Substitutions in a minibinder against an AcrR family transcriptional regulator

The target, an AcrR family transcriptional regulator from Pseudomonadota, has the sequence: MPPRSYVSPARSAAAAETRERVIEAASRTLRDESIARFSLDTVAKAAGVTRLTVYNQFGSRRGLLEAVFDEIARHGGLQQLADAMTMADPRAALDRMVEIFCGFWSRDSAVGRLHDAMATDPEFAEAVRERNERRRRGVTALIDRIAGKSASPQARKDAVDLIFALTSYPTFASLSAGRSGDEVCRVVQAACHAALAPLSLSNPSS

The starting design is a 74-residue minibinder: SKKKKKKAIRNLAESFFPFEQAYIKVKKTAERILKQSDPDNEDAKTLREVMEGREEYFPEEYEKFLERLKEVLQ

The two are predicted to dock like this:
Amino acid sequence: MPPRSYVSPARSAAAAETRERVIEAASRTLRDESIARFSLDTVAKAAGVTRLTVYNQFGSRRGLLEAVFDEIARHGGLQQLADAMTMADPRAALDRMVEIFCGFWSRDSAVGRLHDAMATDPEFAEAVRERNERRRRGVTALIDRIAGKSASPQARKDAVDLIFALTSYPTFASLSAGRSGDEVCRVVQAACHAALAPLSLSNPSS
Amino acid sequence: SKKKKKKAIRNLAESFFPFEQAYIKVKKTAERILKQSDPDNEDAKTLREVMEGREEYFPEEYEKFLERLKEVLQ
Repeated sequence: MPPRSYVSPARSAAAAETRERVIEAASRTLRDESIARFSLDTVAKAAGVTRLTVYNQFGSRRGLLEAVFDEIARHGGLQQLADAMTMADPRAALDRMVEIFCGFWSRDSAVGRLHDAMATDPEFAEAVRERNERRRRGVTALIDRIAGKSASPQARKDAVDLIFALTSYPTFASLSAGRSGDEVCRVVQAACHAALAPLSLSNPSS
Repeated sequence: SKKKKKKAIRNLAESFFPFEQAYIKVKKTAERILKQSDPDNEDAKTLREVMEGREEYFPEEYEKFLERLKEVLQ
């Protein structure tokens, strides 16, 4: 028997409010404290709820970290990627994608700490790779639109691999010393333009 | 024990060795692209600077990861 499709607005709102409080407390913990202190117990205390409540909402420390990442991504503007991918000019779409990611990474210091936390948990590291796969698919789609049929398979692979790396958090972080987020964005955009250059060349098989 | 702790560190680092190898591949990819580019092109100069900076930064990111690992393992 299918579950009921309707849940009262009051119950849905209360559950959403509890989830939001926990995610906000978790984000503060990432910004203000060491990753070693990031746990279901620490976050529950900061949120004013029980550990059981956090467990029931998120399942595990990894589940909580994934939820925090997804919420920071939503608030950081990554939902705008859908519109960017539909732009008529795929080169402009790529520039817009870079703007969206740079804005995301510059908005909240919790992003860098969450990225570091994801690096210290092998199962969560796999989940980070899966989320990055969406970005790689987006880059691939744009490259396919830019390249046309005459570009060699190697040039396409190289552009995808390089632009995927150029649009990553480690690249953003490496460029941030002494630069604003807008300056980093322009630098990454210029580097991506260089990565596109071989797509306008024929690459003979010999 | 020392043996169990060392194995846990190695297993976690192996999750990041593919990441380090992917970085080396990206550097080689950028070199291939730059060989096909006018060396005086401003975007090509920018790509070269980004890759040089990231190569120097990558060891720092690895060190940051090891510091995070120590914090997790206490």

The site is a largely helical surface where the target's Leu162, Ala165, Leu166, Pro170 and the alanine-rich stretch from Ala190 to Pro198 offer nonpolar contact, alongside acidic Asp116 and Asp158. The binder meets it with two helices. Every residue numbered above 100 here belongs to the target, and the rest to the binder. All structures and binding outcomes are computed predictions, with none measured experimentally.

Trial 1 introduces L12P/R54K, and the predicted effect is strongly negative. In the starting design, Leu12 in the first helix has no consistent target contact, while Arg54 in the second rests on the target's Pro170. The variant cannot be placed reliably on the target. Proline lacks the backbone hydrogen a helix needs, which makes it the likelier cause, but the substitutions are not tested apart.

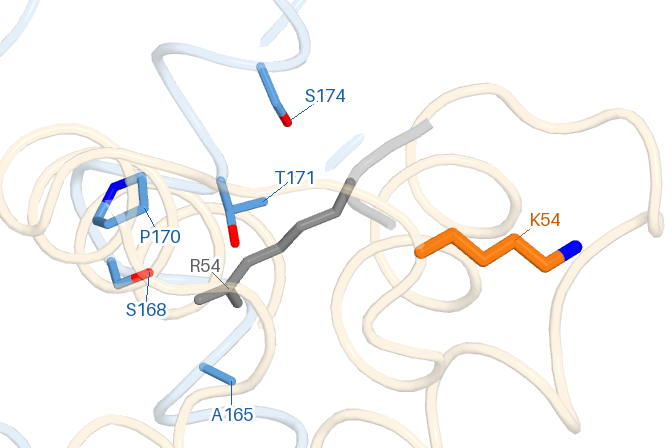
R54K near the target's Pro170, Thr171 and Ser174, with the variant overlaid on the earlier pose, the old side chain gray, the new one orange and target residues blue. These views use one predicted model apiece and draw its polar contacts as dashes; a bond that most other predictions lack is treated as absent in the text.

Trial 2, F65Y, has a positive predicted effect. Phe65 in the second helix makes no lasting contact, whereas tyrosine reaches the target's Thr120, and the binder's Phe19 gains Met118. The added hydroxyl may suit a partly polar edge of the site. Tyr65 is carried forward.

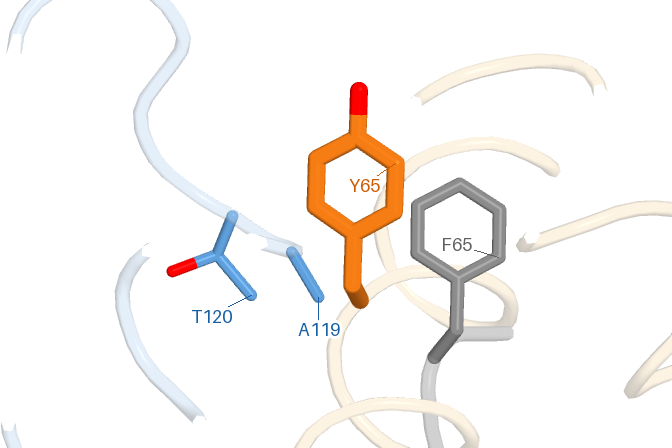
F65Y beside the target's Ala119 and Thr120, with the old binder overlaid on the new pose.

In trial 3, T29I/D43N/R54L, the predicted effect is neutral. Ile29 keeps threonine's contact with the target's Asp158 and adds Leu162, Asn43 sits where aspartate did, and position 54 moves from Pro170 to Thr171. The binder's Phe19, Glu61 and Tyr65 lose contact with Met118, Asp116 and Thr120, respectively. Gains and losses may cancel, and none of the substitutions is kept.

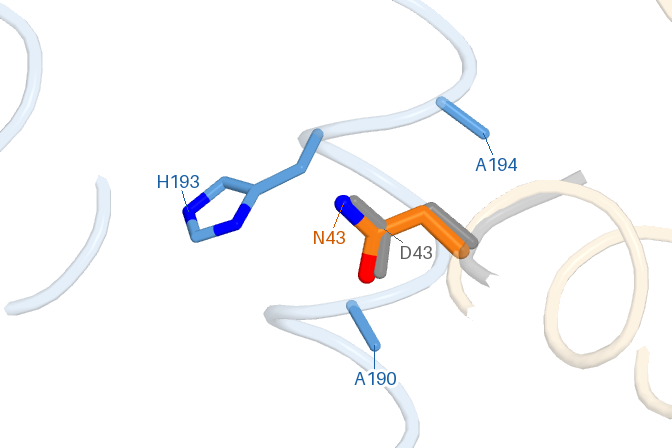
D43N with the target's Ala190, His193 and Ala194.

Trial 4 takes D43N alone and is also predicted to be neutral. Aspartate lies against the target's Ala190, His193 and Ala194, and the similarly shaped asparagine retains the alanines but not the histidine. A negative charge appears unnecessary here, although Asp43 stays.

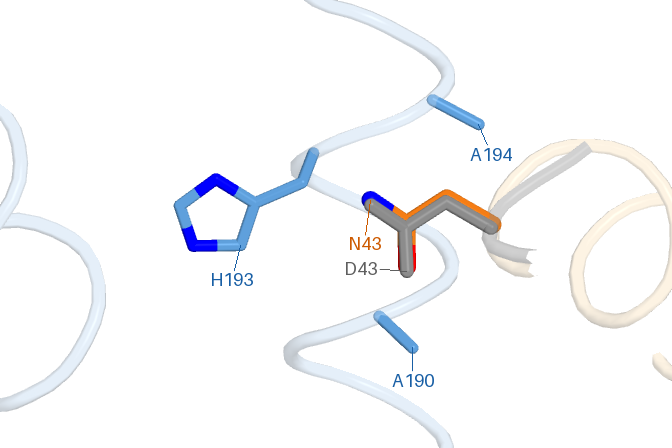
The single substitution D43N near the target's Ala190, His193 and Ala194.

For T29I alone, in trial 5, the predicted effect is again neutral. The more hydrophobic isoleucine adds the target's Leu162 to the existing Asp158 contact, and Val50 gains Ala191, while Phe19 loses Met118. Extra nonpolar contact at this position brings no evident benefit, and Thr29 remains.

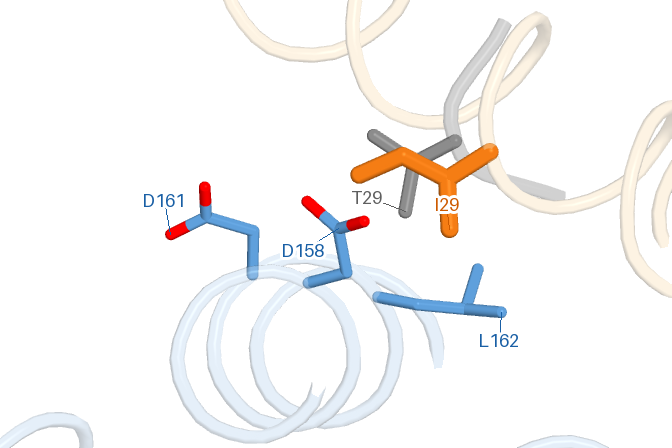
T29I beside the target's Asp158, Asp161 and Leu162.

Trial 6 combines P18R/V26T/R54L, with a positive predicted effect. Pro18 has no regular contact, but arginine lies against the target's Arg129 despite their shared charge. Thr26 keeps Ala165 and gives up valine's contact with Leu162, while Leu54 again trades Pro170 for Thr171. Elsewhere, the binder's Asn11 reaches Pro122, and Lys25 meets Asp161 and nears the positive Arg136. The contacts with Met118, Asp116 and Thr120 are lost, as in trial 3.

Removing a proline may let the first helix settle more closely along the target, although this trial cannot assign the credit. All three substitutions enter the best design so far.

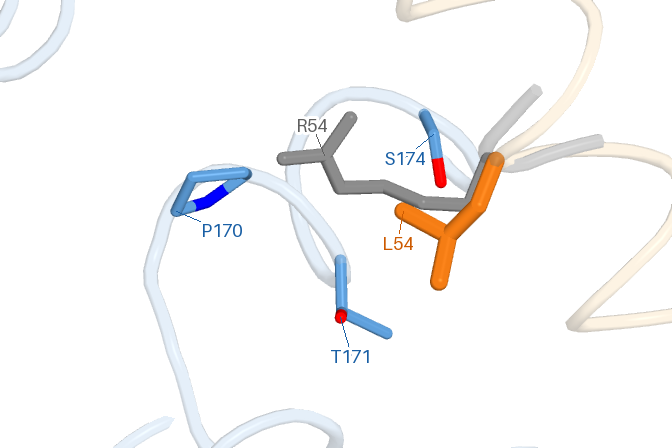
R54L near the target's Pro170, Thr171 and Ser174.

The predicted effect of R18Y, in trial 7, is negative. Tyrosine removes the pairing of like charges with the target's Arg129 but forms no stable contact in its place. Arginines can stack through their flat guanidinium groups, so their contact may be worth more than the repulsion costs. Arg18 is retained.

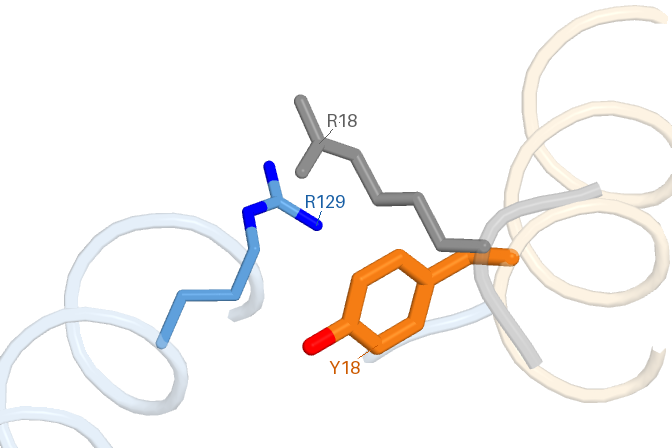
R18Y beside the target's Arg129.

Trial 8 makes S37L/T46A, and the predicted effect is positive. Ser37, in the loop between the helices, has no persistent contact, whereas leucine covers the target's Ala194. In the second helix, Ala46 keeps Ala190 and exchanges threonine's Val187 contact for Ala191. The binder's Glu49 also forms a salt bridge with Arg179, and Val50 reaches Leu166. Leucine plausibly buries more of the alanine-rich surface while the small, helix-favoring alanine allows a close approach. Their contributions are not separated, and both are carried forward.

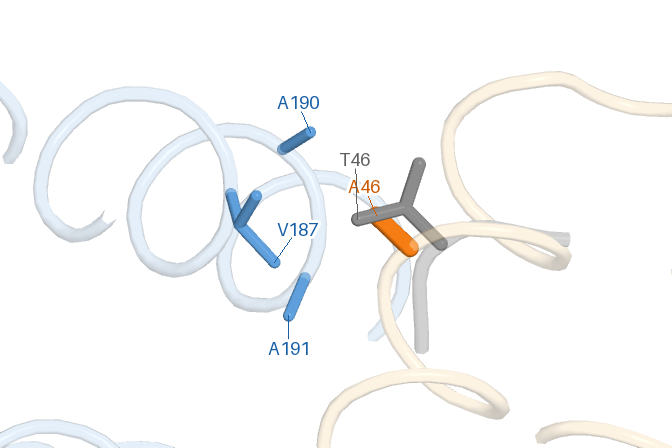
T46A with the target's Val187, Ala190 and Ala191.

Trial 9, F19Y, is neutral in its predicted effect. Either ring rests on the target's Pro170, a common pairing for aromatic side chains, and the hydroxyl finds no new partner. Leu54 firms up its contact with Thr171, while Ala46 loses Ala191 and Glu61 moves away from Asp116. Phe19 stays.

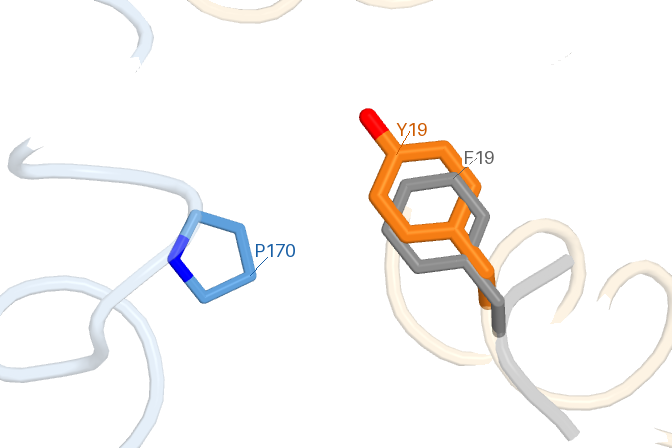
F19Y next to the target's Pro170.

With L47I in trial 10, the predicted effect is likewise neutral. Leu47 spans the target's Leu162, Leu166, Ala191 and Ala194, while isoleucine, which branches nearer the backbone, reaches only the alanines. Val50 gains Thr171, and Arg18 no longer rests on Arg129. The contacts do not explain why these losses cost so little. Leu47 is kept.

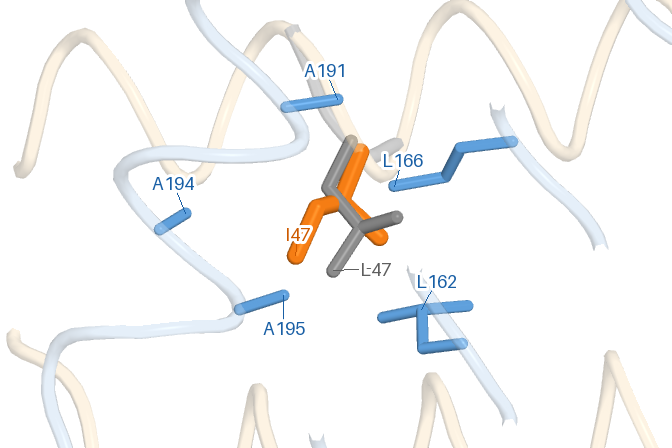
L47I among the target's Leu162, Leu166, Ala191 and Ala194.

Trial 11 places E61H/K64P/R68K in the second helix, with a negative predicted effect. His61 removes an acid from beside the target's Asp116, but Pro64 gives up lysine's salt bridge to the same residue. Lys68 only grazes Thr120, where arginine lay on Ala119. In the first helix, Leu12 gains Thr120, while Arg18 and Phe19 lose their packing against Arg129 and Pro170. The lost bridge and a proline within the helix are both plausible causes, and the variant is dropped.

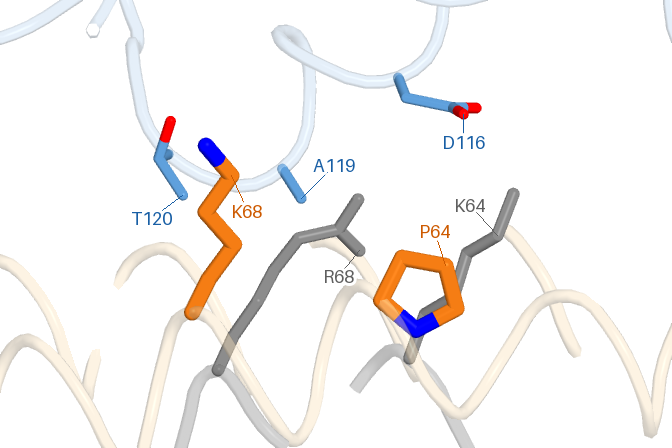
K64P/R68K near the target's Asp116, Ala119 and Thr120.

Trial 12, N11D/D43N/E49L, gives a neutral predicted effect and is not adopted. Asp11 keeps the target's Pro122, and Asn43 preserves the contacts of aspartate. Leu49 still touches Val187 but cannot bridge to Arg179, and Val50 loses Leu175. The salt bridge gained in trial 8 therefore seems dispensable, at least in this combination.

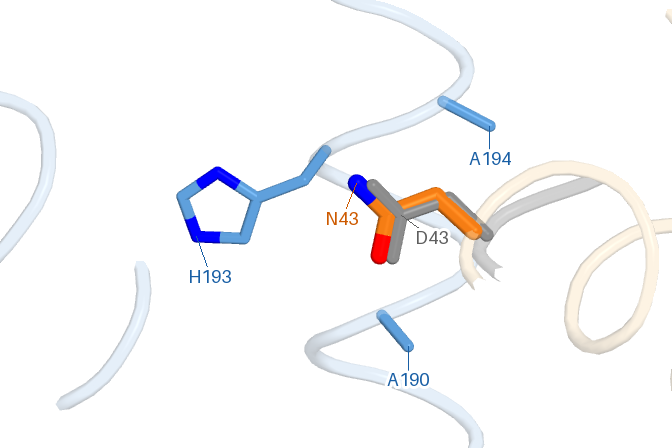
D43N against the target's Ala190, His193 and Ala194.

For N11E/R18E/K25R in trial 13, the predicted effect is negative. Glu11 stays on the target's Pro122, but Glu18 makes no sustained contact, although its charge complements Arg129. Lys25 forms a salt bridge with Asp161 close to the positive Arg136 and Lys157, and Arg25 holds none of these contacts. Ser15 also loses Ala119. Charge alone appears a poor guide along this stretch, though no single substitution can be blamed. The best design so far is unchanged.

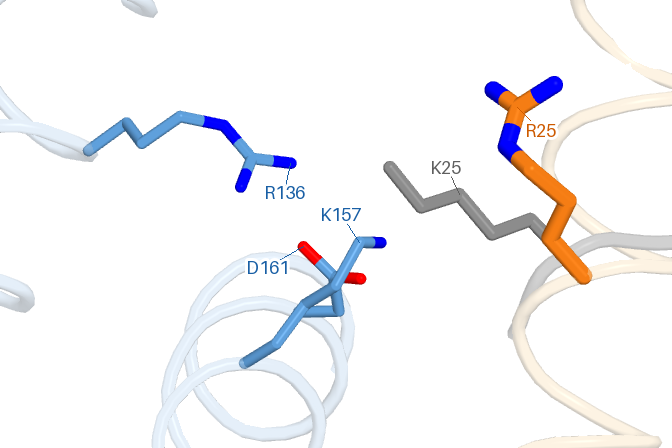
K25R near the target's Arg136, Lys157 and Asp161.

Trial 14 introduces R32W/L54M, and its predicted effect is strongly negative. Trp32 abandons arginine's salt bridge with the target's Asp158 and lies on Pro198 instead. Met54 settles against Pro170 and Thr171, which leucine only brushes. Thr26 gains Asp161 and Leu162, but Arg18 leaves Arg129 and Lys25 leaves Arg136. Replacing a charge partner with a bulky ring may displace the first helix, although methionine could also contribute. Neither substitution is kept.

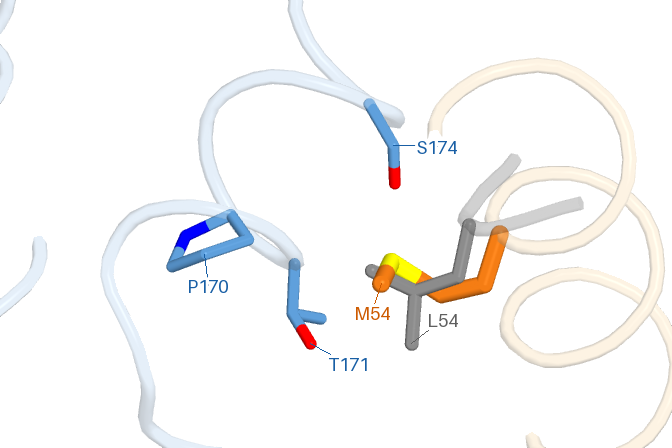
L54M with the target's Pro170, Thr171 and Ser174.

A strongly negative effect is also predicted for I33Y/Q36M in trial 15. Ile33 fits among the target's Asp158, Leu162, Ala195 and Pro198, and tyrosine keeps all but Asp158. Met36 touches Pro198 as glutamine does. Val50 gains Thr171, but farther up the first helix Ser15, Arg18 and Lys25 lose contacts with Ala119, Arg129 and Arg136. The ring may be too large for this recess and lever the helix away, though it is not tested alone. Ile33 and Gln36 remain.

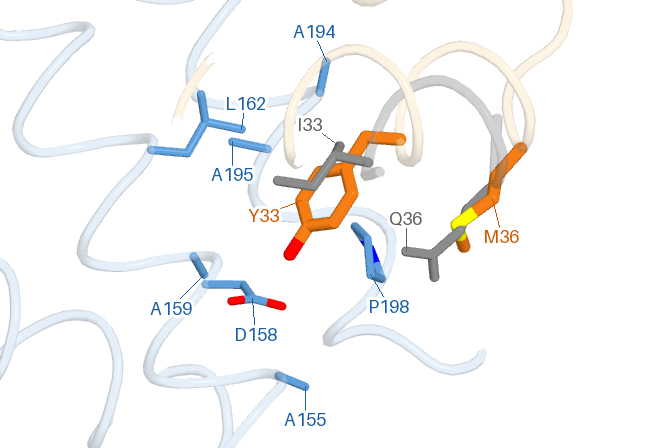
I33Y/Q36M beside the target's Asp158, Leu162, Ala195 and Pro198.

Trial 16, N11G/S15V, has a negative predicted effect. Gly11 retains just a trace of asparagine's contact with the target's Pro122. Val15 adds Pro122 and Ala125 to serine's Ala119 contact, while Arg68 loses Ala119. Glycine and valine are both poor helix formers, which may outweigh the added contact. The pair is discarded.

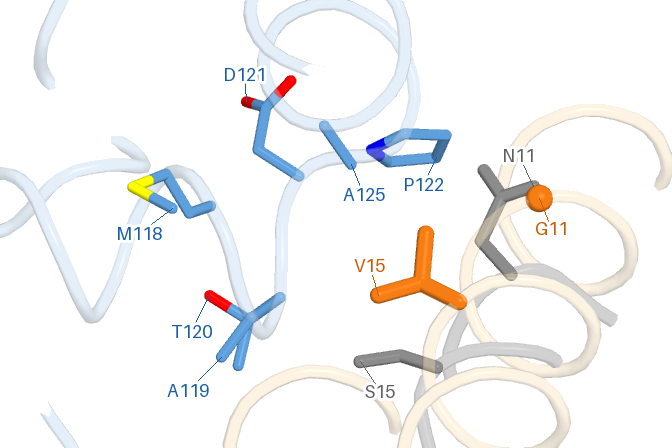
N11G/S15V near the target's Ala119, Pro122 and Ala125.

In trial 17, I33M/D43M/A46V, the predicted effect is strongly negative, and no dependable bound arrangement emerges. The original residues all lie along the target's stretch from Ala190 to Pro198, with Ile33 also meeting Asp158 and Leu162. Flexible methionines and a bulkier residue at 46 may disturb this close fit, but their effects cannot be separated.

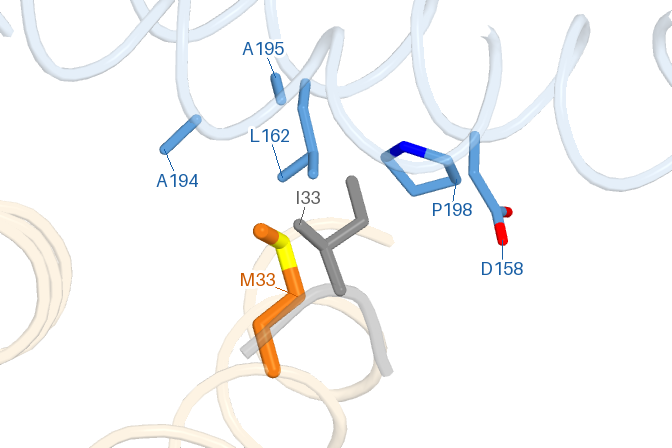
I33M with the target's Asp158, Leu162, Ala195 and Pro198.

The best design overall comes from trial 8 and carries P18R/V26T/S37L/T46A/R54L/F65Y. Its predicted binding is far better than that of the start, and its interface is modelled with confidence. Its sequence is: SKKKKKKAIRNLAESFFRFEQAYIKTKKTAERILKQLDPDNEDAKALREVMEGLEEYFPEEYEKYLERLKEVLQ

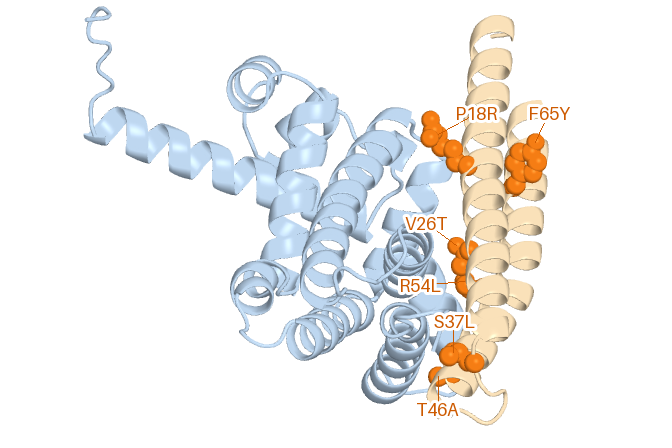
The final complex, with the target pale blue, the binder pale orange and side chains that differ from the start as orange spheres.

The predictions favor a close nonpolar fit over the target's Leu162, Leu166 and the stretch from Ala190 to Pro198. The binder supplies this through Ala30, Ile33, Leu37, a small residue at 46, leucine or isoleucine at 47, and Val50. Aromatic rings at 19 and 57 cover Pro170. Around this core, the favored design pairs Arg32 with Asp158, Lys25 with Asp161 and Lys64 with Asp116, and lays Arg18 against Arg129. Tyrosine is preferred to phenylalanine at 65 when introduced, although its Thr120 contact does not persist.

The predictions tolerate tyrosine at 19, isoleucine at 29, asparagine at 43 and, in combination, aspartate at 11 and leucine at 49. They disfavor tyrosine at 18. They also disfavor variants that put proline or glycine into a helix, place bulky rings at 32 or 33, or reshape the close fit at 33, 43 and 46, although these cautions rest on combined substitutions.